A methionine in a loop near the C-terminus of the bacterial toxin Y4kP is the landmark of this site, with two helices of a 94-residue minibinder meeting around it. Every structure here is a model, and each statement about binding comes from a computed assessment of the interface, with nothing measured.

The target: MQVKWTAKAVADLQAIRRHIEQDKALAARKLVLRIIRLIEEDLTHQPGMGRPGRKQGTRELVISGTPYFVPYLVRGSQLVIIRVLHGAMQWPAEPGNVEG

The starting binder: MSKEKREEDRDLLHDINQEMAFKYGMKLKNAPKSKHREILTEIYKEVLKEARKKKIDPEQTQESGKKFLVNMLKFAGNKEITAKEVEKLVAALN

Predicted complex (target, then binder):
Amino acid sequence: MQVKWTAKAVADLQAIRRHIEQDKALAARKLVLRIIRLIEEDLTHQPGMGRPGRKQGTRELVISGTPYFVPYLVRGSQLVIIRVLHGAMQWPAEPGNVEG
Amino acid sequence: MSKEKREEDRDLLHDINQEMAFKYGMKLKNAPKSKHREILTEIYKEVLKEARKKKIDPEQTQESGKKFLVNMLKFAGNKEITAKEVEKLVAALN
Repeated sequence: MQVKWTAKAVADLQAIRRHIEQDKALAARKLVLRIIRLIEEDLTHQPGMGRPGRKQGTRELVISGTPYFVPYLVRGSQLVIIRVLHGAMQWPAEPGNVEG
Repeated sequence: MSKEKREEDRDLLHDINQEMAFKYGMKLKNAPKSKHREILTEIYKEVLKEARKKKIDPEQTQESGKKFLVNMLKFAGNKEITAKEVEKLVAALN
């Protein structure tokens, strides 16, 4: 499967690096790389490994050992990575709307 | 206020809250519960600063902040600070 990262998902990864990197630059880089590898190497081969998502038509991959989860969807042969969110976040941002 | 402005402010607040969760989530979880009110105060002050900089509606900022701080406490495993106490904390800082 081909992976398509939304602009917001890319920005989420950058924010993770920025905030962790203030104190632990190496750990931040390793975490981001681990998330990318899990998606591009594992999720692409088993796109059903996430749980059913809160937004209808999506799934959510929980990143083990971290507070992060990744809402995604499968569109044809594409795996679309919507966001990389902290577990304390409300998702969707408001009930019934992830497009806005 | 227009529907478009309300939706834009909601999206901006969601992103501000995500930044706060990234920045403070583990600090809150790793801190003793006796420090949690202090850390929540620090978080909401920063939310207010960012929201004012972006000219976000103050009422939406307060409502979003109350819900977000409750969620941060759930993430940190604090069952001692109630939603009503969070409401009082947020009200005191506006």

That methionine is target M89, and binder H14, N17, Q18 and F68 all rest against it. The binder's first helix also reaches a target helix bearing D12, A15, I16 and R18, while its third helix covers target P67, H86 and A88. This design is the initial baseline, and each new one is built on the best so far and compared with it.

The first design changes D to T at position 15 and F to Y at position 22. Predicted binding is much weaker, and the complex cannot be modelled reliably. Binder D15 forms a salt bridge with target R83, which neutral threonine cannot keep. Binder F22 nestles among target A15, I16, H19, Y68 and H86, where an added hydroxyl may lack room or a partner. Either could be responsible.

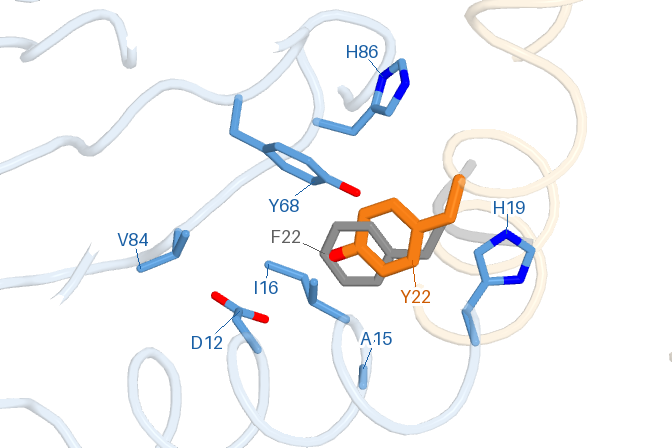
F to Y at position 22 near target A15, I16, H19, Y68 and H86, with the old side chain gray, the new one orange and target residues blue. Dashes in these pictures mark polar contacts in a single prediction; the text goes by what most predictions agree on, which may be fewer bonds.

With Q to V at position 18 and N to L at position 71, predicted affinity falls, and the binder's placement becomes uncertain. Binder Q18 hydrogen-bonds to target D12 and to the backbone of V84 and H86, while lying against L85 and M89. Valine has no polar group for those bonds. Binder N71 only grazes target A88 and Q90, so position 18 is the likelier cause.

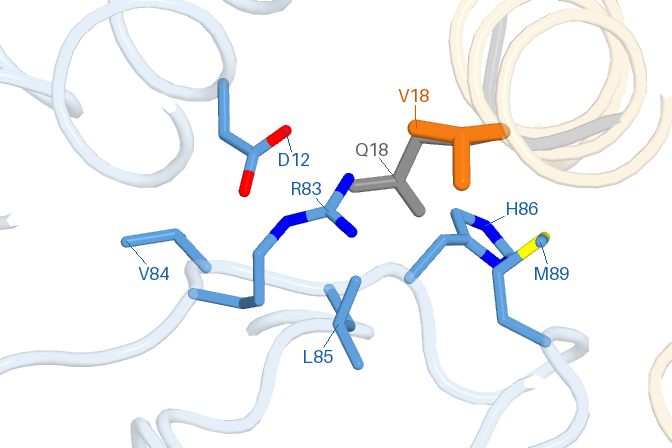
Q to V at position 18, laid onto the baseline's pose, with target D12, V84, L85, H86 and M89.

Next come Q to E at position 18 and F to W at position 68. Predicted binding is far weaker, with no dependable model. Glutamate keeps glutamine's shape but loses its hydrogen-bond donor and would bring negative charge up to target D12. Tryptophan may also be too bulky where binder F68 meets target M89.

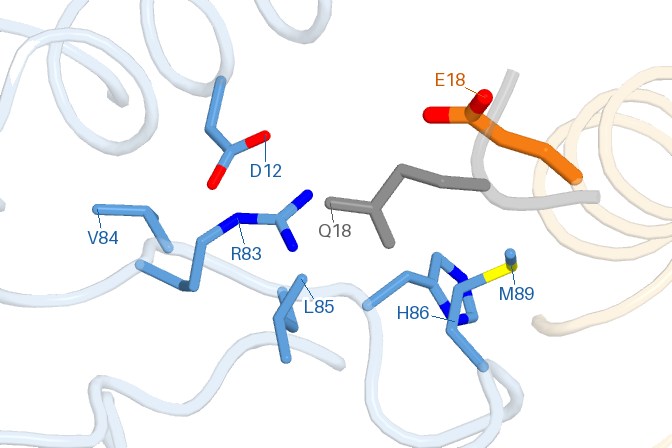
Q to E at position 18, with target D12, V84, L85, H86 and M89.

Replacing F with K at position 22 and F with L at position 75 makes predicted affinity fall sharply. No convincing pose emerges, but the baseline suggests why. Lysine would put a charge into the largely nonpolar pocket around target A15, I16 and Y68, and leucine offers less surface than binder F75 spreads over target P67, H86 and A88.

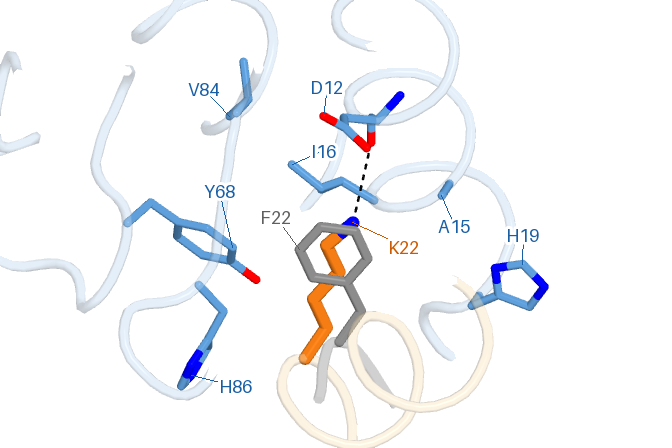
F to K at position 22, with target A15, I16, H19, Y68 and H86.

For F to W at position 75 with N to S at position 94, predicted binding is stronger. The larger ring keeps target P67, H86 and A88 and adds G87. Glycine leaves its backbone exposed, which may suit a broad, flat indole. Elsewhere, binder D15 gains a salt bridge with target K8. Binder position 94 has no lasting target contact either way, so tryptophan is the more plausible contributor, though it is not tested alone. Both replacements enter the baseline.

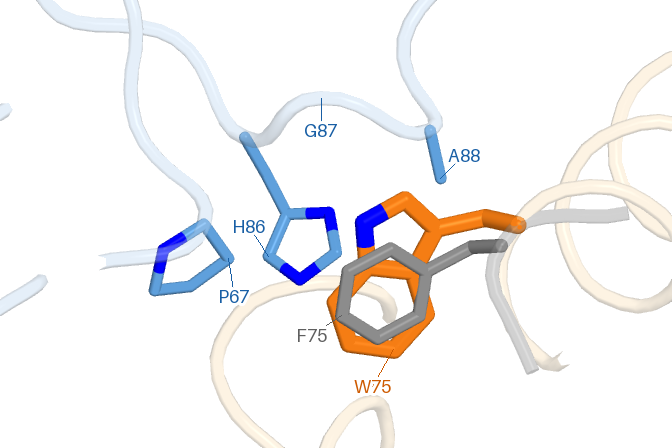
F to W at position 75, with target P67, H86, G87 and A88.

The next design takes K to S at position 23 and F to L at position 68. Predicted affinity drops steeply, and the model loses a trustworthy arrangement. Binder K23 leans on target H19, as F68 does on target M89. Both new side chains are smaller and may leave those surfaces uncovered.

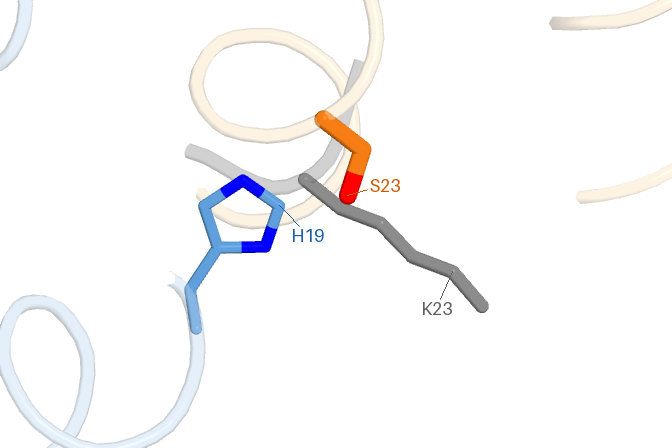
K to S at position 23, with target H19.

With R to K at position 10 and Q to N at position 18, predicted affinity rises. Lysine gives up arginine's salt bridge to target E94 and only brushes that residue. Asparagine keeps glutamine's hydrogen bonds to target D12, V84 and H86, and its packing with L85 and M89. Being one carbon shorter, it may let the helix settle differently: binder E19 now lies against target A15 and H19, and binder F22 trades target H19 for D12. Both replacements are carried forward.

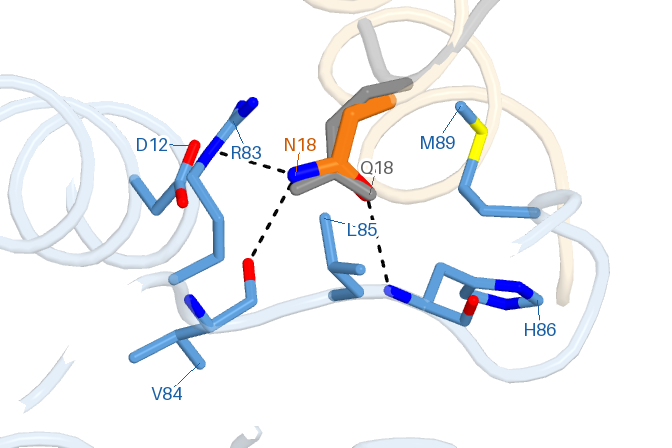
Q to N at position 18, with target D12, V84, L85, H86 and M89.

Changing E to G at position 7 and K to E at position 10 leaves predicted binding about the same. Binder position 7 makes no regular target contact with either residue. Binder E10 brings a like charge close to target E94 without evident cost, perhaps because this edge of the interface is flexible and exposed to water. The baseline stays.

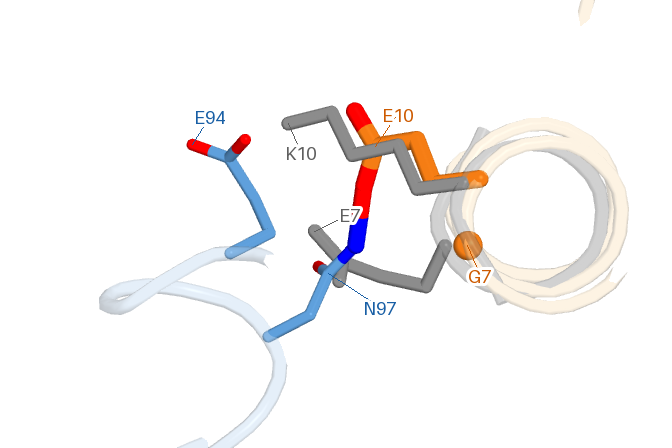
K to E at position 10 and E to G at position 7, with target E94 and N97.

D to N at position 11 and A to Q at position 21 together make predicted binding much weaker. There is no reliable complex to inspect. In the baseline, binder D11 only skims target K8, whereas binder A21 sits directly against target H86. A methyl group permits a close approach that glutamine could obstruct, although the lost charge at position 11 is not ruled out.

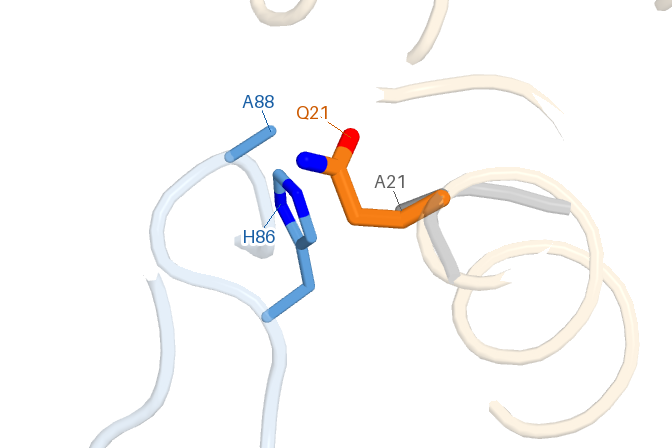
A to Q at position 21, laid onto the baseline's pose, with target H86 and A88.

Predicted affinity falls a long way with E to R at position 19 and A to Y at position 21, and the pose is unresolved. Binder E19 forms a salt bridge with target R18 and a hydrogen bond with H19, so arginine would turn an attraction into a repulsion. Tyrosine, meanwhile, would need much more space beside target H86 than alanine does.

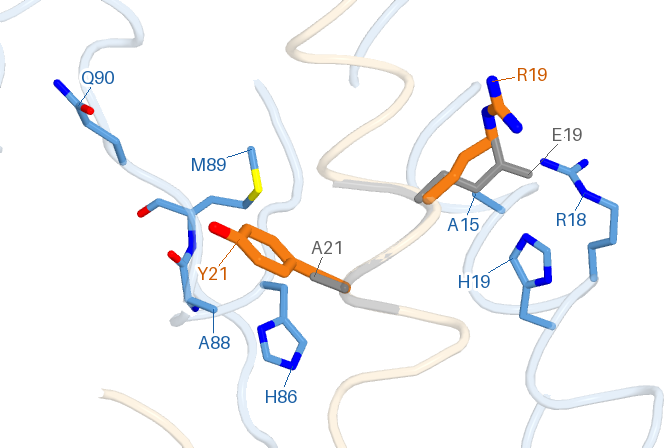
E to R at position 19 and A to Y at position 21, laid onto the baseline's pose, with target A15, R18, H19 and H86.

After K to R at position 10 and E to Y at position 19, predicted binding is essentially unchanged. Arginine again lies against target E94. Tyrosine keeps the packing on target A15 and H19 but loses the salt bridge to R18 and the hydrogen bond to H19. Those polar links appear dispensable, unless the two replacements offset each other. Neither is kept.

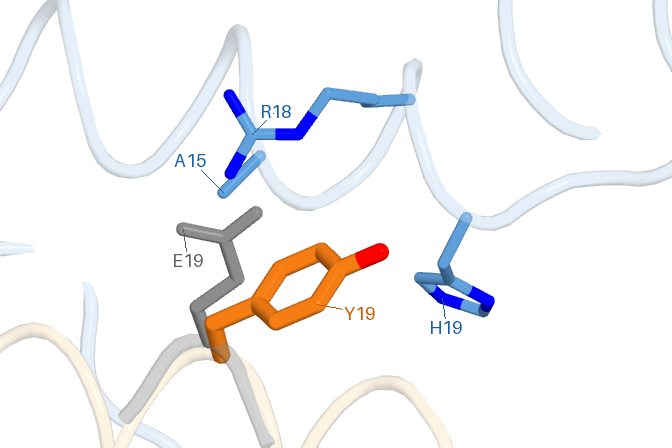
E to Y at position 19, with target A15, R18 and H19.

The following design has D to M at position 11 and F to E at position 68. Predicted binding is far weaker, and no credible pose is found. Methionine removes an acid near target K8, but that contact is slight. The larger concern is a carboxylate replacing the ring against target M89, since a nonpolar side chain offers little compensation for a charge shielded from water.

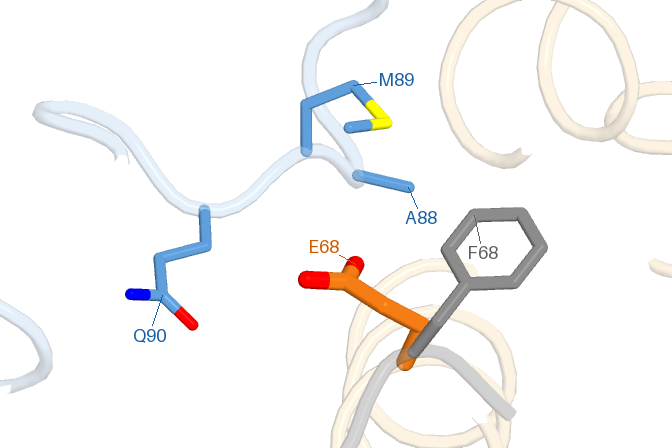
F to E at position 68, with target A88, M89 and Q90.

With D to R at position 15 and N to F at position 18, predicted affinity plunges and the model cannot place the binder with confidence. Arginine would face the positive charges of target K8 and R83, both of which pair with the aspartate. Phenylalanine would push a large ring into the asparagine's niche while making none of its hydrogen bonds. Either change could suffice.

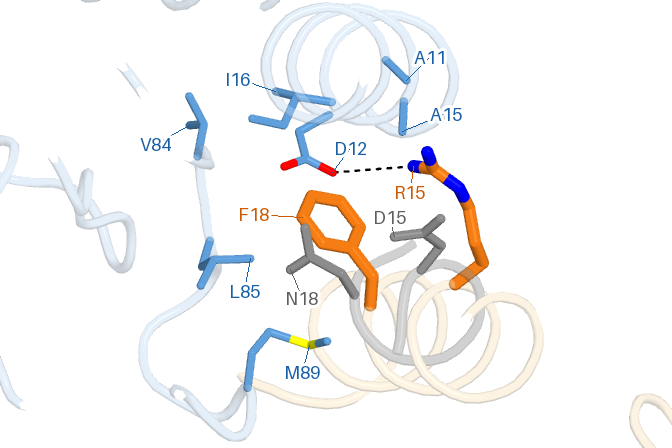
D to R at position 15 and N to F at position 18, with target D12, A15, V84, L85 and M89.

K to L at position 10, combined with N to K at position 18, again gives much weaker predicted binding and no settled complex. Position 10 has accepted both positive and negative residues, so suspicion falls on position 18. Lysine might pair with target D12, but it is long and can only donate hydrogen bonds, whereas an amide can both donate and accept beside the backbone of target V84 and H86.

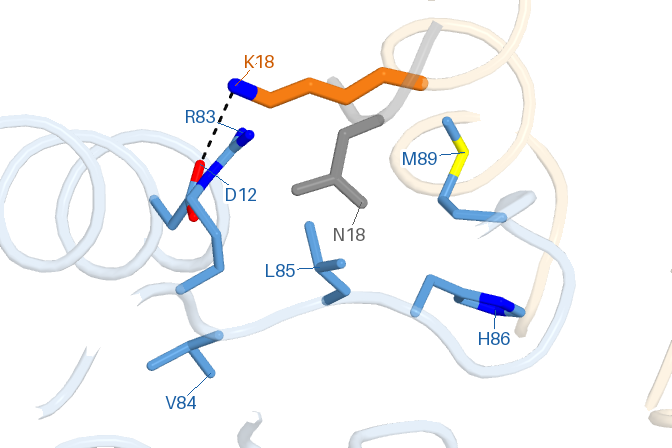
N to K at position 18, with target D12, V84, L85, H86 and M89.

For K to Q at position 23 and F to I at position 68, predicted affinity falls markedly. Here the model does hold a pose. Glutamine stays against target H19 and even adds a hydrogen bond to it, but isoleucine makes only glancing contact with target A88 and M89, and binder E19 loses its packing on target A15. Poorer coverage of the methionine is a plausible cause, consistent with the earlier losses involving position 68.

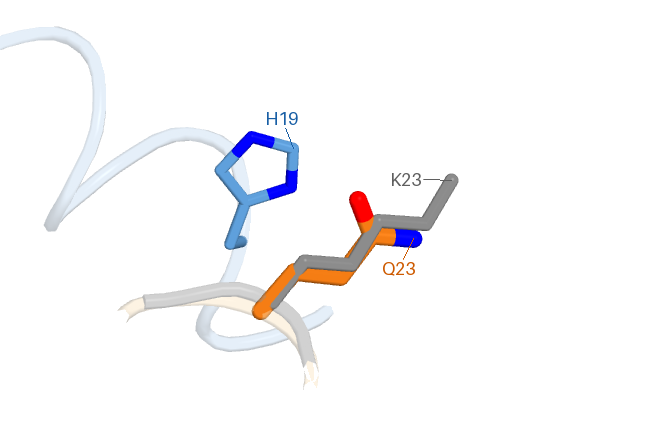
K to Q at position 23, with target H19.

Another design pairs D to Q at position 15 with F to W at position 22. Predicted binding is much weaker, and the pose is too uncertain to interpret. Glutamine gives up the charge that pairs with target K8 and R83. Binder F22 is by now enclosed by target D12, A15, I16, Y68, L85 and H86, so a fused ring may not fit.

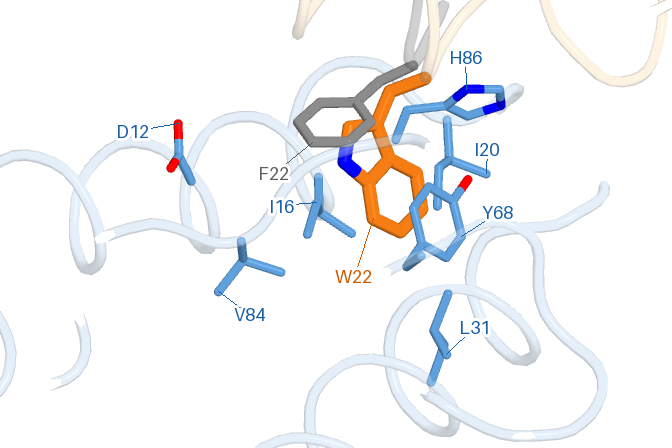
F to W at position 22, with target D12, I16, I20, L31, Y68 and H86.

With D to S at position 11 and H to F at position 14, predicted binding is much stronger. Serine hydrogen-bonds to target K8, which aspartate scarcely reached. Phenylalanine forfeits histidine's hydrogen bonds to target R83 and the backbone of Q90, but keeps L85, M89 and A93 and adds packing against R83 and W91. This largely nonpolar patch seems to suit a hydrophobic ring, though the serine may share in the gain. Both replacements join the baseline.

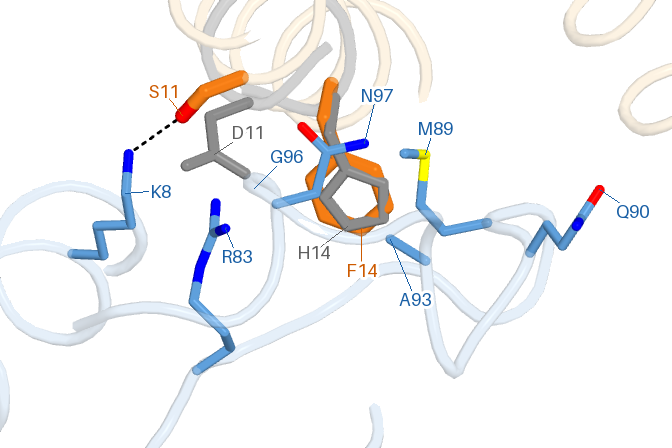
H to F at position 14 and D to S at position 11, with target K8, R83, M89, Q90 and A93.

This is the best design of the run: MSKEKREEDKSLLFDINNEMAFKYGMKLKNAPKSKHREILTEIYKEVLKEARKKKIDPEQTQESGKKFLVNMLKWAGNKEITAKEVEKLVAALS

It carries K10, S11, F14, N18, W75 and S94, and its predicted binding is far stronger than that of the starting binder. Its confidently modelled interface also includes a salt bridge from binder K67 to target E94 and a hydrogen bond from the backbone of binder A21 to target H86.

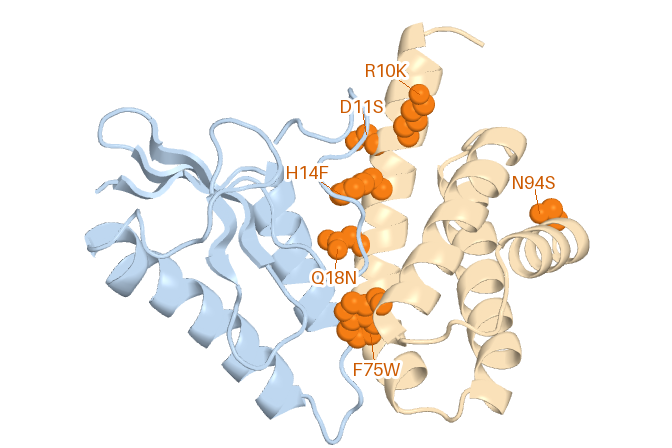
The whole final complex, with the target pale blue, the binder pale orange and side chains that differ from the start as orange spheres.

Because replacements always come in pairs, preferences at single positions remain inferences. The predictions favor aromatic rings around the target's loops: binder F14 and F68 against M89, W75 across P67 and H86 to A88, and F22 in the pocket by I16 and Y68. Between them, they favor an amide at binder position 18, with asparagine in the best design, to bond with target D12 and the backbone of V84 and H86. They also favor aspartate at binder position 15 facing target K8 and R83, a small polar residue at 11, alanine at 21 and a retained lysine at 23. Binder positions 7 and 10 look permissive, and 19 accepts tyrosine. The changes to avoid are losing the amide at 18 or the acid at 15, enlarging 21, replacing phenylalanine at 22 or 68, and placing a positive charge opposite target R18.